The target is an Hpt domain-containing protein from Treponema sp.

Target sequence: MTISDAIQKLMPKPEETLERFSGNQEFLEMFVRKFPEDETIPAVREACQGDDWQKILAAVHTLKGTSGNFGFEALFNACSTVVTAIRAQDYDGARANIPNVLSELDTVCNILAQVE

Starting nanobody, numbered sequentially along the chain: QVQLQESGGGLVQAGGSLRLSCAASGRTSSIFYMGWFRQAPGTEREFVAAILWASSSTYYADSVKGRFTISIDKAKNTVYLQMNSLKPEDTAVYYCAAPGPDPRHSSEIYWGQGTQVTVSS

The predicted pose of the binder on its target:
Amino acid sequence: MTISDAIQKLMPKPEETLERFSGNQEFLEMFVRKFPEDETIPAVREACQGDDWQKILAAVHTLKGTSGNFGFEALFNACSTVVTAIRAQDYDGARANIPNVLSELDTVCNILAQVE
Amino acid sequence: QVQLQESGGGLVQAGGSLRLSCAASGRTSSIFYMGWFRQAPGTEREFVAAILWASSSTYYADSVKGRFTISIDKAKNTVYLQMNSLKPEDTAVYYCAAPGPDPRHSSEIYWGQGTQVTVSS
Repeated sequence: MTISDAIQKLMPKPEETLERFSGNQEFLEMFVRKFPEDETIPAVREACQGDDWQKILAAVHTLKGTSGNFGFEALFNACSTVVTAIRAQDYDGARANIPNVLSELDTVCNILAQVE
Repeated sequence: QVQLQESGGGLVQAGGSLRLSCAASGRTSSIFYMGWFRQAPGTEREFVAAILWASSSTYYADSVKGRFTISIDKAKNTVYLQMNSLKPEDTAVYYCAAPGPDPRHSSEIYWGQGTQVTVSS
């Protein structure tokens, strides 16, 4: 699929994301293509396998920020749910919602892997 | 909330070099990227180079690859653009840019005032 097709699948409001990238489509596309290589991705996967909640919070909070800047709203919302739960010391709730973070992250990465 | 100030512009002969600086102040703790754009008279503002704050990954427009280098000094909240092998076509006002700190509530871009670069033949 094209990068434009992937952007439409991943970003419910692509015009708002484009504004954060100065209205420059080429600039936005450069960043989006590199997202699957972002160090945050393996950090989240590794942290979420364990029970170190401060490590999980740090990794998922970073992914929340990155997904928010790209406008990956489903991933952003999944990350936000886990961050909120950890900050409220609701570790059972956080653990229950980690699979949704990983699923939305996989969705983003799989779609971007199909871009040519 | 974020203030950007460019410096280092000037007049230089073709083949010469300049180094631009962009100092960020205010709410800088959540800067996602900083970038350089330029605008020549009668043209649209175009992308030149950008750097991700966290990873220091760099991006360049094809027209400047191999000649320009973007770098960051995180301790000074400052991004640099080293411009080598300058051509008359590089003549423009160069602007520093960064997105606002909260992507959920703003698609705002903060721009510096610009610095003039003039390359004479």

All structures and effects on binding reported here were computed, and none was measured in an experiment.

## Round 1: Tyr59

Y59V, in the binder's CDR2, made predicted binding much stronger. The tyrosine had rested against the target's Met30, Phe31 and Lys34. Valine kept those partners and also reached Phe27, although the binder's Tyr33 lost touch with Phe31. A compact, branched side chain probably fitted this largely hydrophobic helical surface better than a long aromatic one. The variant became the parent sequence.

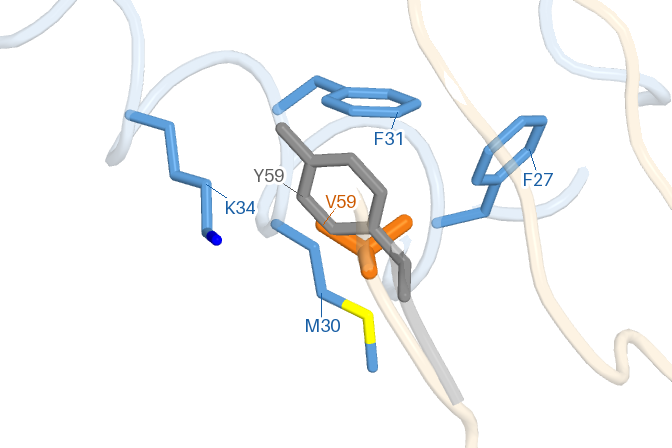
Y59V beside the target's Phe27, Met30, Phe31 and Lys34, with the old side chain in gray, the new one in orange and target residues in blue. Only one of the repeated predictions is pictured each time, with dashes for its possible hydrogen bonds; the description keeps to bonds found in a majority of the models.

## Round 2: Ser56 and Ser107

Together, S56G in CDR2 and S107H in CDR3 gave a better predicted binder. Position 56 had no lasting contact with the target as either serine or glycine. Ser107 had touched and hydrogen-bonded to the target's Glu19, whereas histidine lay across Glu16, Glu19 and Arg20 and hydrogen-bonded to Glu16, including its backbone. An imidazole ring can suit such a polar patch, but this round could not apportion the gain between the mutations. Both were carried forward.

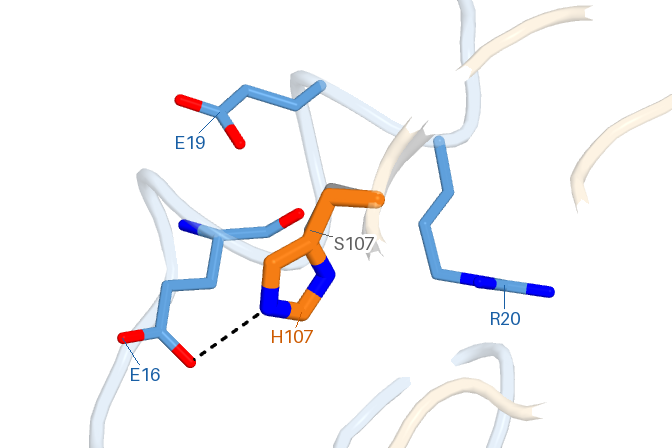
S107H with the target's Glu16, Glu19 and Arg20.

## Round 3: Pro99

Predicted binding was much weaker with P99M in CDR3. Methionine touched the target's Arg20 just as proline had, and the losses appeared elsewhere. The binder's Pro103 came away from Arg20 and Gly68, and its Ser55 lost a hydrogen bond to the target's Asp38. Proline restricts the backbone, so Pro99 may have been holding the loop in a shape that presented other residues to the target. It was retained.

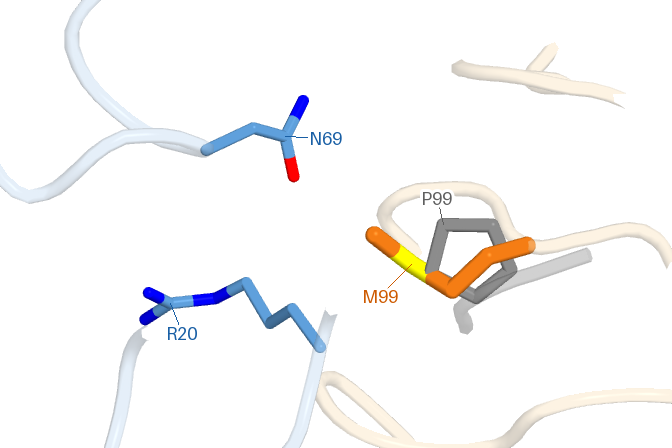
P99M near the target's Arg20 and Asn69.

## Round 4: Ala50

A50G, in CDR2, produced a poorer predicted binder. The alanine methyl group had sat against the target's Phe27 and Phe31, and glycine hardly reached either ring. The binder's His107 also lost its hydrogen bond to the backbone of the target's Glu16. Removing the methyl probably left a small gap in the hydrophobic packing, and the parent sequence kept alanine.

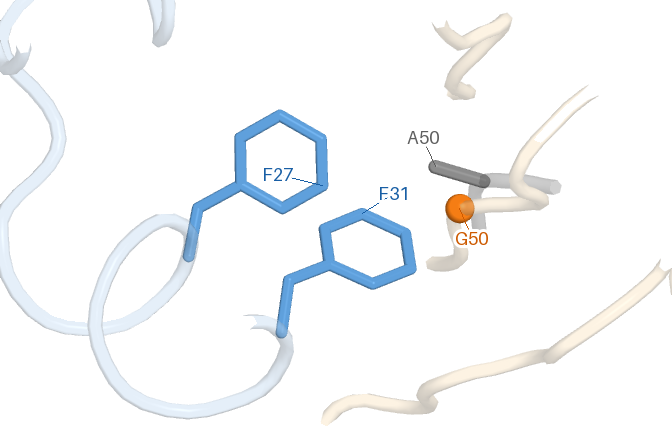
A50G facing the target's Phe27 and Phe31.

## Round 5: Val59

With V59F, predicted binding was weaker than for the parent sequence. Phenylalanine contacted the target's Met30, Phe31 and Lys34 but missed Phe27, and the binder's Tyr33 returned to Phe31, recreating the arrangement seen with tyrosine. Farther away, the binder's Ser55 lost its bond to Asp38, and His107 lost both Arg20 and its bond to the Glu16 backbone. Since phenylalanine lacks tyrosine's hydroxyl, the ring itself seemed to be the poor fit. Valine stayed.

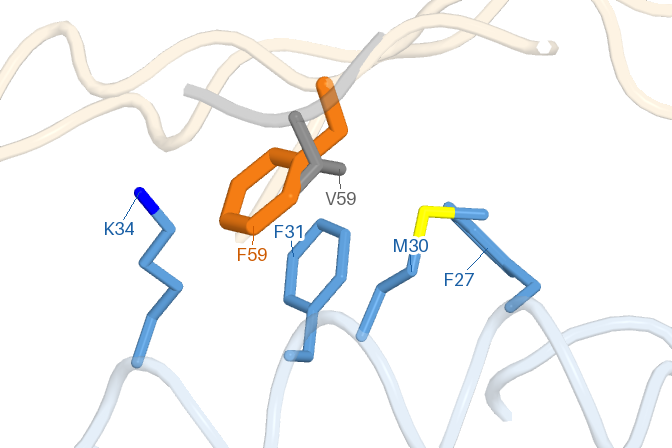
V59F among the target's Phe27, Met30, Phe31 and Lys34.

## Round 6: Ile109

The CDR3 mutation I109L made a far poorer predicted binder. Isoleucine had nestled against the target's Arg20 and Ser22, but the leucine variant could not be placed on the target with confidence, leaving no new contacts to compare. The side chains are the same size and differ in where they branch. Branching next to the backbone may have mattered for the fit or the loop's shape, though the contacts could not show this. The mutation was dropped.

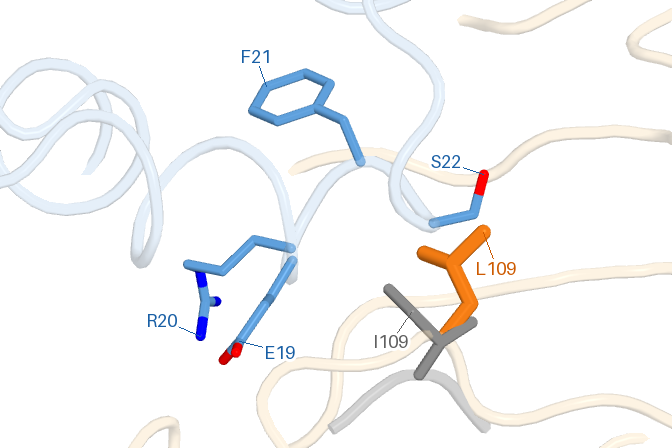
I109L, with the variant laid onto the earlier design's pose, near the target's Glu19, Arg20, Phe21 and Ser22.

## Round 7: Thr58

T58D, in CDR2, strengthened predicted binding. Threonine had hydrogen-bonded through its backbone to the target's Lys34. Aspartate preserved that bond and added a salt bridge to the same lysine. Placing a negative charge beside a positive one, at the edge of the hydrophobic patch and without sacrificing an existing contact, was the likely source of the gain. Asp58 joined Val59, Gly56 and His107 in the parent sequence.

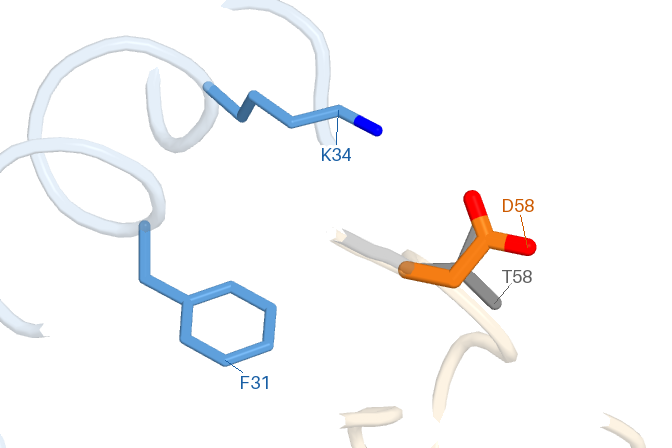
T58D alongside the target's Phe31 and Lys34.

## Round 8: Tyr33 and Gly100

Combining Y33Q in CDR1 with G100W in CDR3 left predicted binding much weaker. Tyr33 had hydrogen-bonded to the backbone of the target's Arg20 while lying against Phe21 and Phe27, and glutamine only grazed that area. Gly100 had made a backbone hydrogen bond to Arg20, whereas tryptophan found no consistent partner.

The binder's Phe32 also left Thr66 and Phe70 for Arg20, its Leu52 picked up Phe70, and its Phe37 lost Ser22. Either the missing tyrosine ring or the bulk added to CDR3 could have unsettled the interface. Neither mutation was kept.

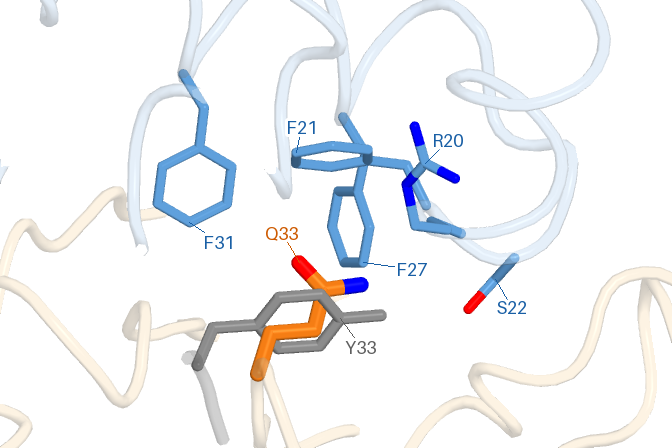
Y33Q with the target's Arg20, Phe21, Ser22, Phe27 and Phe31.

## Round 9: Phe32 and Tyr33

The variant carrying F32Y and Y33V, both in CDR1, was a much poorer predicted binder. No reliable bound structure emerged for it. In the parent sequence, Phe32 had fitted among the target's Phe21, Thr66, Asn69 and Phe70, next to Tyr33. An added hydroxyl might have crowded that site, and valine could supply neither the reach nor the side-chain hydrogen bonding of Tyr33. Their separate effects remained unknown, and both were discarded.

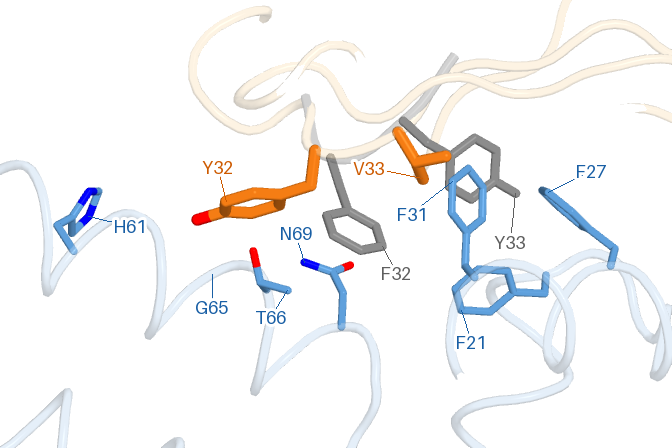
F32Y and Y33V, with the variant laid onto the earlier design's pose, near the target's Phe21, Phe27, Phe31, Thr66 and Asn69.

## Round 10: Val59

V59W weakened predicted binding sharply. Valine had contacted the target's Phe27, Met30, Phe31 and Lys34, while the tryptophan variant had no trustworthy position on the target. Alongside the tyrosine and phenylalanine results, this suggested that the site offered too little room for an aromatic side chain to sit well. The parent sequence was unchanged.

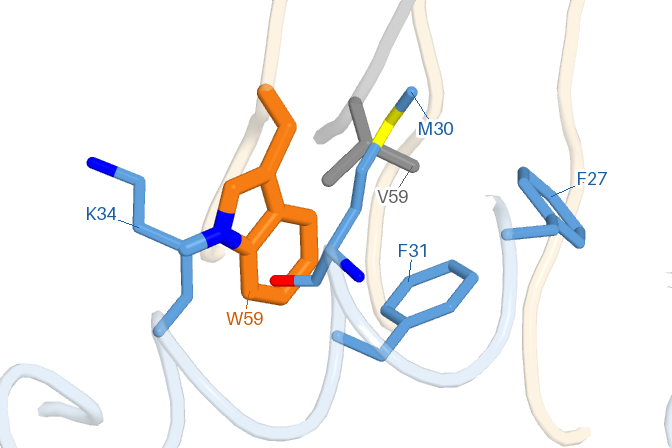
V59W with the target's Phe27, Met30, Phe31 and Lys34.

## Round 11: Ala50

Predicted binding was far weaker after A50W. Alanine's contacts with the target's Phe27 and Phe31 gave way to a complex too uncertain to interpret. Tryptophan can pack well against phenylalanine, but only where there is space for it. Since glycine had also fared worse, the gap here appeared to be about the size of a methyl group. Ala50 remained.

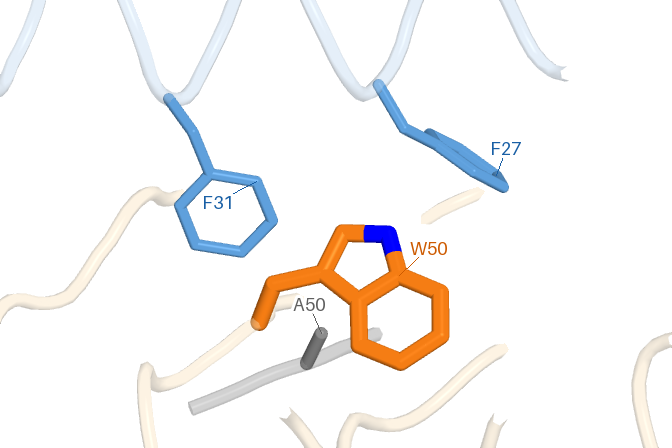
A50W opposite the target's Phe27 and Phe31.

## Round 12: His107

The reversion H107S left predicted binding about the same. Histidine's hydrogen bonds to the target's Glu16 and its contact with Arg20 disappeared, and serine again touched and hydrogen-bonded to Glu19. Either polar residue seemed adequate beside these glutamates, so histidine's wider reach brought no clear benefit in this background. That hinted at a role for S56G in the round 2 gain, perhaps through the shape of CDR2, although it was never tried alone. His107 stayed in the parent sequence.

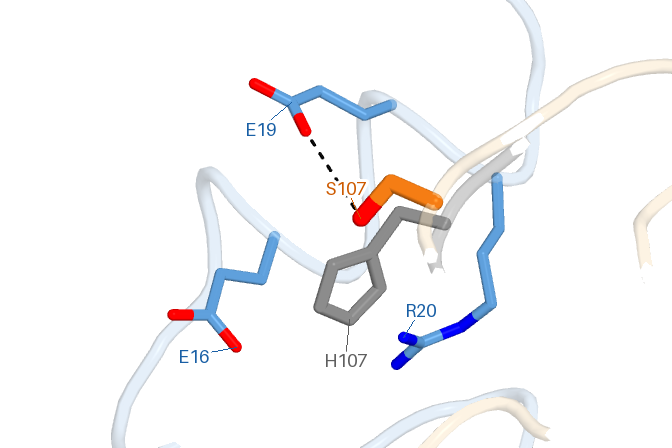
H107S beside the target's Glu16, Glu19 and Arg20.

## Round 13: Ser106

S106R, in CDR3, yielded a far poorer predicted binder. Serine had made a backbone hydrogen bond to the target's Arg20. Arginine held no stable contact, and the binder shifted on the target. Its Tyr33 bonded to Ser22 instead of the Arg20 backbone, Phe32 traded Thr66 and Phe70 for Arg20, and Leu52 met Phe70. A long, positively charged side chain close to Arg20 may have been repelled, displacing the binder. The mutation was not adopted.

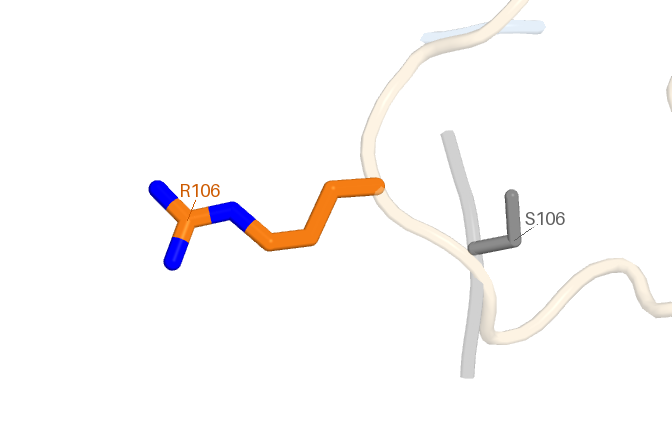
S106R, with the old binder laid onto the new pose and no target residue close enough to be drawn.

## Round 14: Val59 and Pro103

When V59Y was paired with P103Y in CDR3, predicted binding became much weaker. Tyr59 again missed the target's Phe27, the binder's Tyr33 regained Phe31, and Asp58 lost its salt bridge to Lys34. Tyr103 kept proline's contacts with the target's Arg20, Gly68 and Asn69 and extended to Gly65 and Phe76, while the binder's Arg104 formed a salt bridge with Glu73.

Those additions did not make up for the losses. Undoing the large gain of round 1 could have accounted for the result, so the effect of P103Y itself was unresolved. Both mutations were set aside.

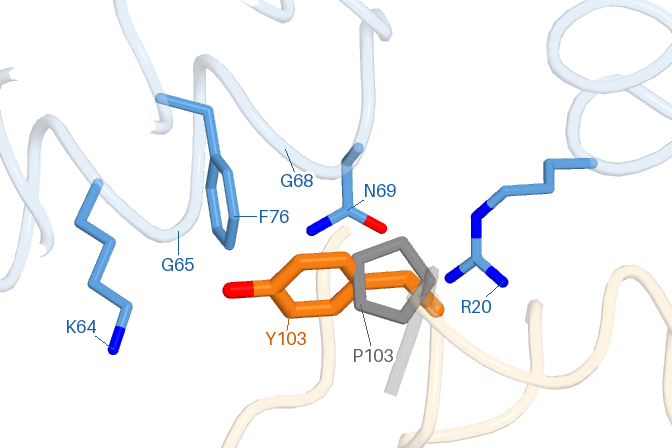
P103Y with the target's Arg20, Gly65, Gly68, Asn69 and Phe76.

## Round 15: Tyr33 and Ile51

Y33I together with I51L in CDR2 gave much weaker predicted binding. Ile33 still touched the target's Phe21 but lost Phe27 and the hydrogen bond to the Arg20 backbone. Position 51 only brushed Phe31 with either side chain. As in round 8, the binder's Phe32 lost Thr66 and Phe70, and its Phe37 lost Ser22. That repeated pattern pointed to the removal of Tyr33, although I51L could have contributed. The parent sequence stood.

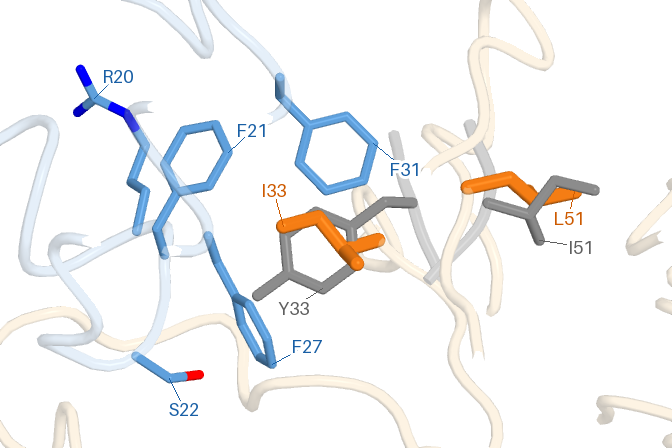
Y33I and I51L near the target's Arg20, Phe21, Ser22, Phe27 and Phe31.

## Round 16: Ser106

With S106Q, predicted binding was essentially unchanged. The backbone hydrogen bond to the target's Arg20 disappeared, and glutamine made only a glancing contact there. That bond therefore seemed dispensable, and its loss was unlikely to explain round 13. Because a fairly long, neutral side chain was tolerated, arginine's charge or still greater length was the more plausible problem. Serine was kept.

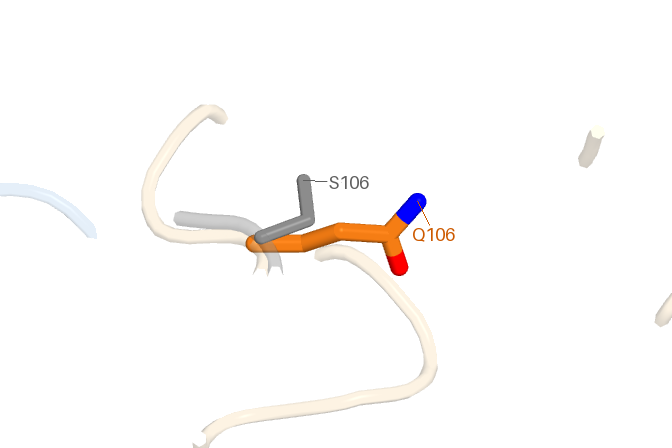
S106Q, with no target residue near enough to be drawn.

## Round 17: Ala50 and Arg104

A much poorer predicted binder resulted from A50V with R104I in CDR3. Locally little changed, since Val50 still met the target's Phe27 and Phe31 and Ile104 still met Phe76. Elsewhere, the binder's Tyr33 lost Phe21, Val59 lost Phe27, Asp58 lost its salt bridge to Lys34, and Asp62 came close to the target's similarly charged Glu26. Valine may have wedged the surfaces apart, consistent with a tight space at position 50, but R104I could not be excluded as a cause. Neither was carried forward.

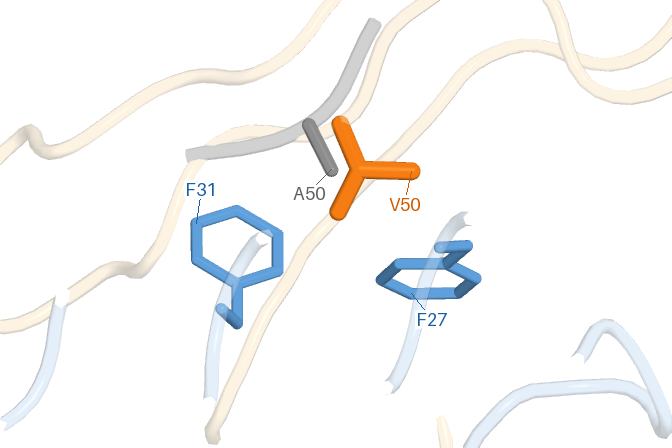
A50V against the target's Phe27 and Phe31.

## Round 18: Ser55

S55A, in CDR2, made predicted binding weaker. The serine had hydrogen-bonded to the target's Asp38, whereas alanine, lacking a hydroxyl, scarcely touched Asp38 or Glu39. The salt bridge between the binder's Asp58 and the target's Lys34 was lost too. Ser55 probably helped hold this edge of CDR2 against the target, and it was retained.

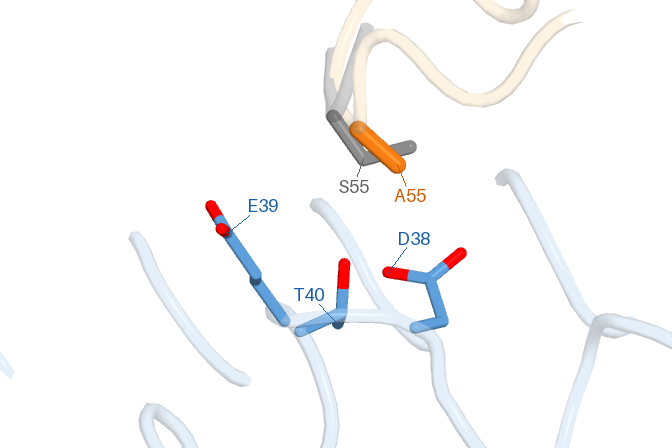
S55A near the target's Asp38, Glu39 and Thr40.

## What the predictions favored

The best design was the parent sequence established in round 7, carrying S56G, T58D, Y59V and S107H. It was a far better predicted binder than the starting nanobody, and its interface was modelled with confidence.

Final sequence: QVQLQESGGGLVQAGGSLRLSCAASGRTSSIFYMGWFRQAPGTEREFVAAILWASGSDVYADSVKGRFTISIDKAKNTVYLQMNSLKPEDTAVYYCAAPGPDPRHSHEIYWGQGTQVTVSS

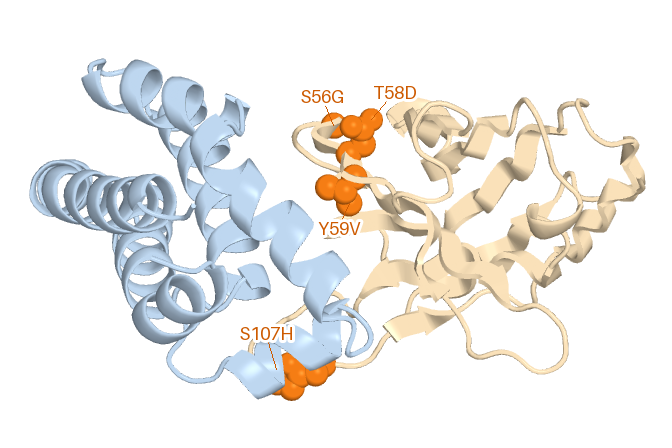
The whole final complex, with the target in pale blue, the binder in pale orange and the side chains that differ from the start as orange spheres.

The predictions favored closely fitting hydrophobic side chains over the target's Phe21, Phe27, Met30 and Phe31. On the binder, that meant compact valine at 59 and alanine at 50, amid the contacts made by Phe37, Phe47 and Leu52. Phe32 reached toward the target's Thr66 and Phe70, while Tyr33 combined aromatic packing with a hydrogen bond to the Arg20 backbone. Every variant replacing Tyr33 had much weaker predicted binding, though each also carried another mutation.

Around that core, the predictions favored an acidic residue at binder position 58 for the target's Lys34 and a hydroxyl at 55 for Asp38. In CDR3, they supported keeping Pro99 and Ile109 beside the target's Arg20. There was more freedom at 106, which accepted serine or glutamine, and at 107, which accepted serine or histidine. The changes to avoid, on these predictions, were aromatic rings at 59, glycine or tryptophan at 50, arginine at 106, and the loss of Pro99, Ser55 or Ile109, the last even to leucine.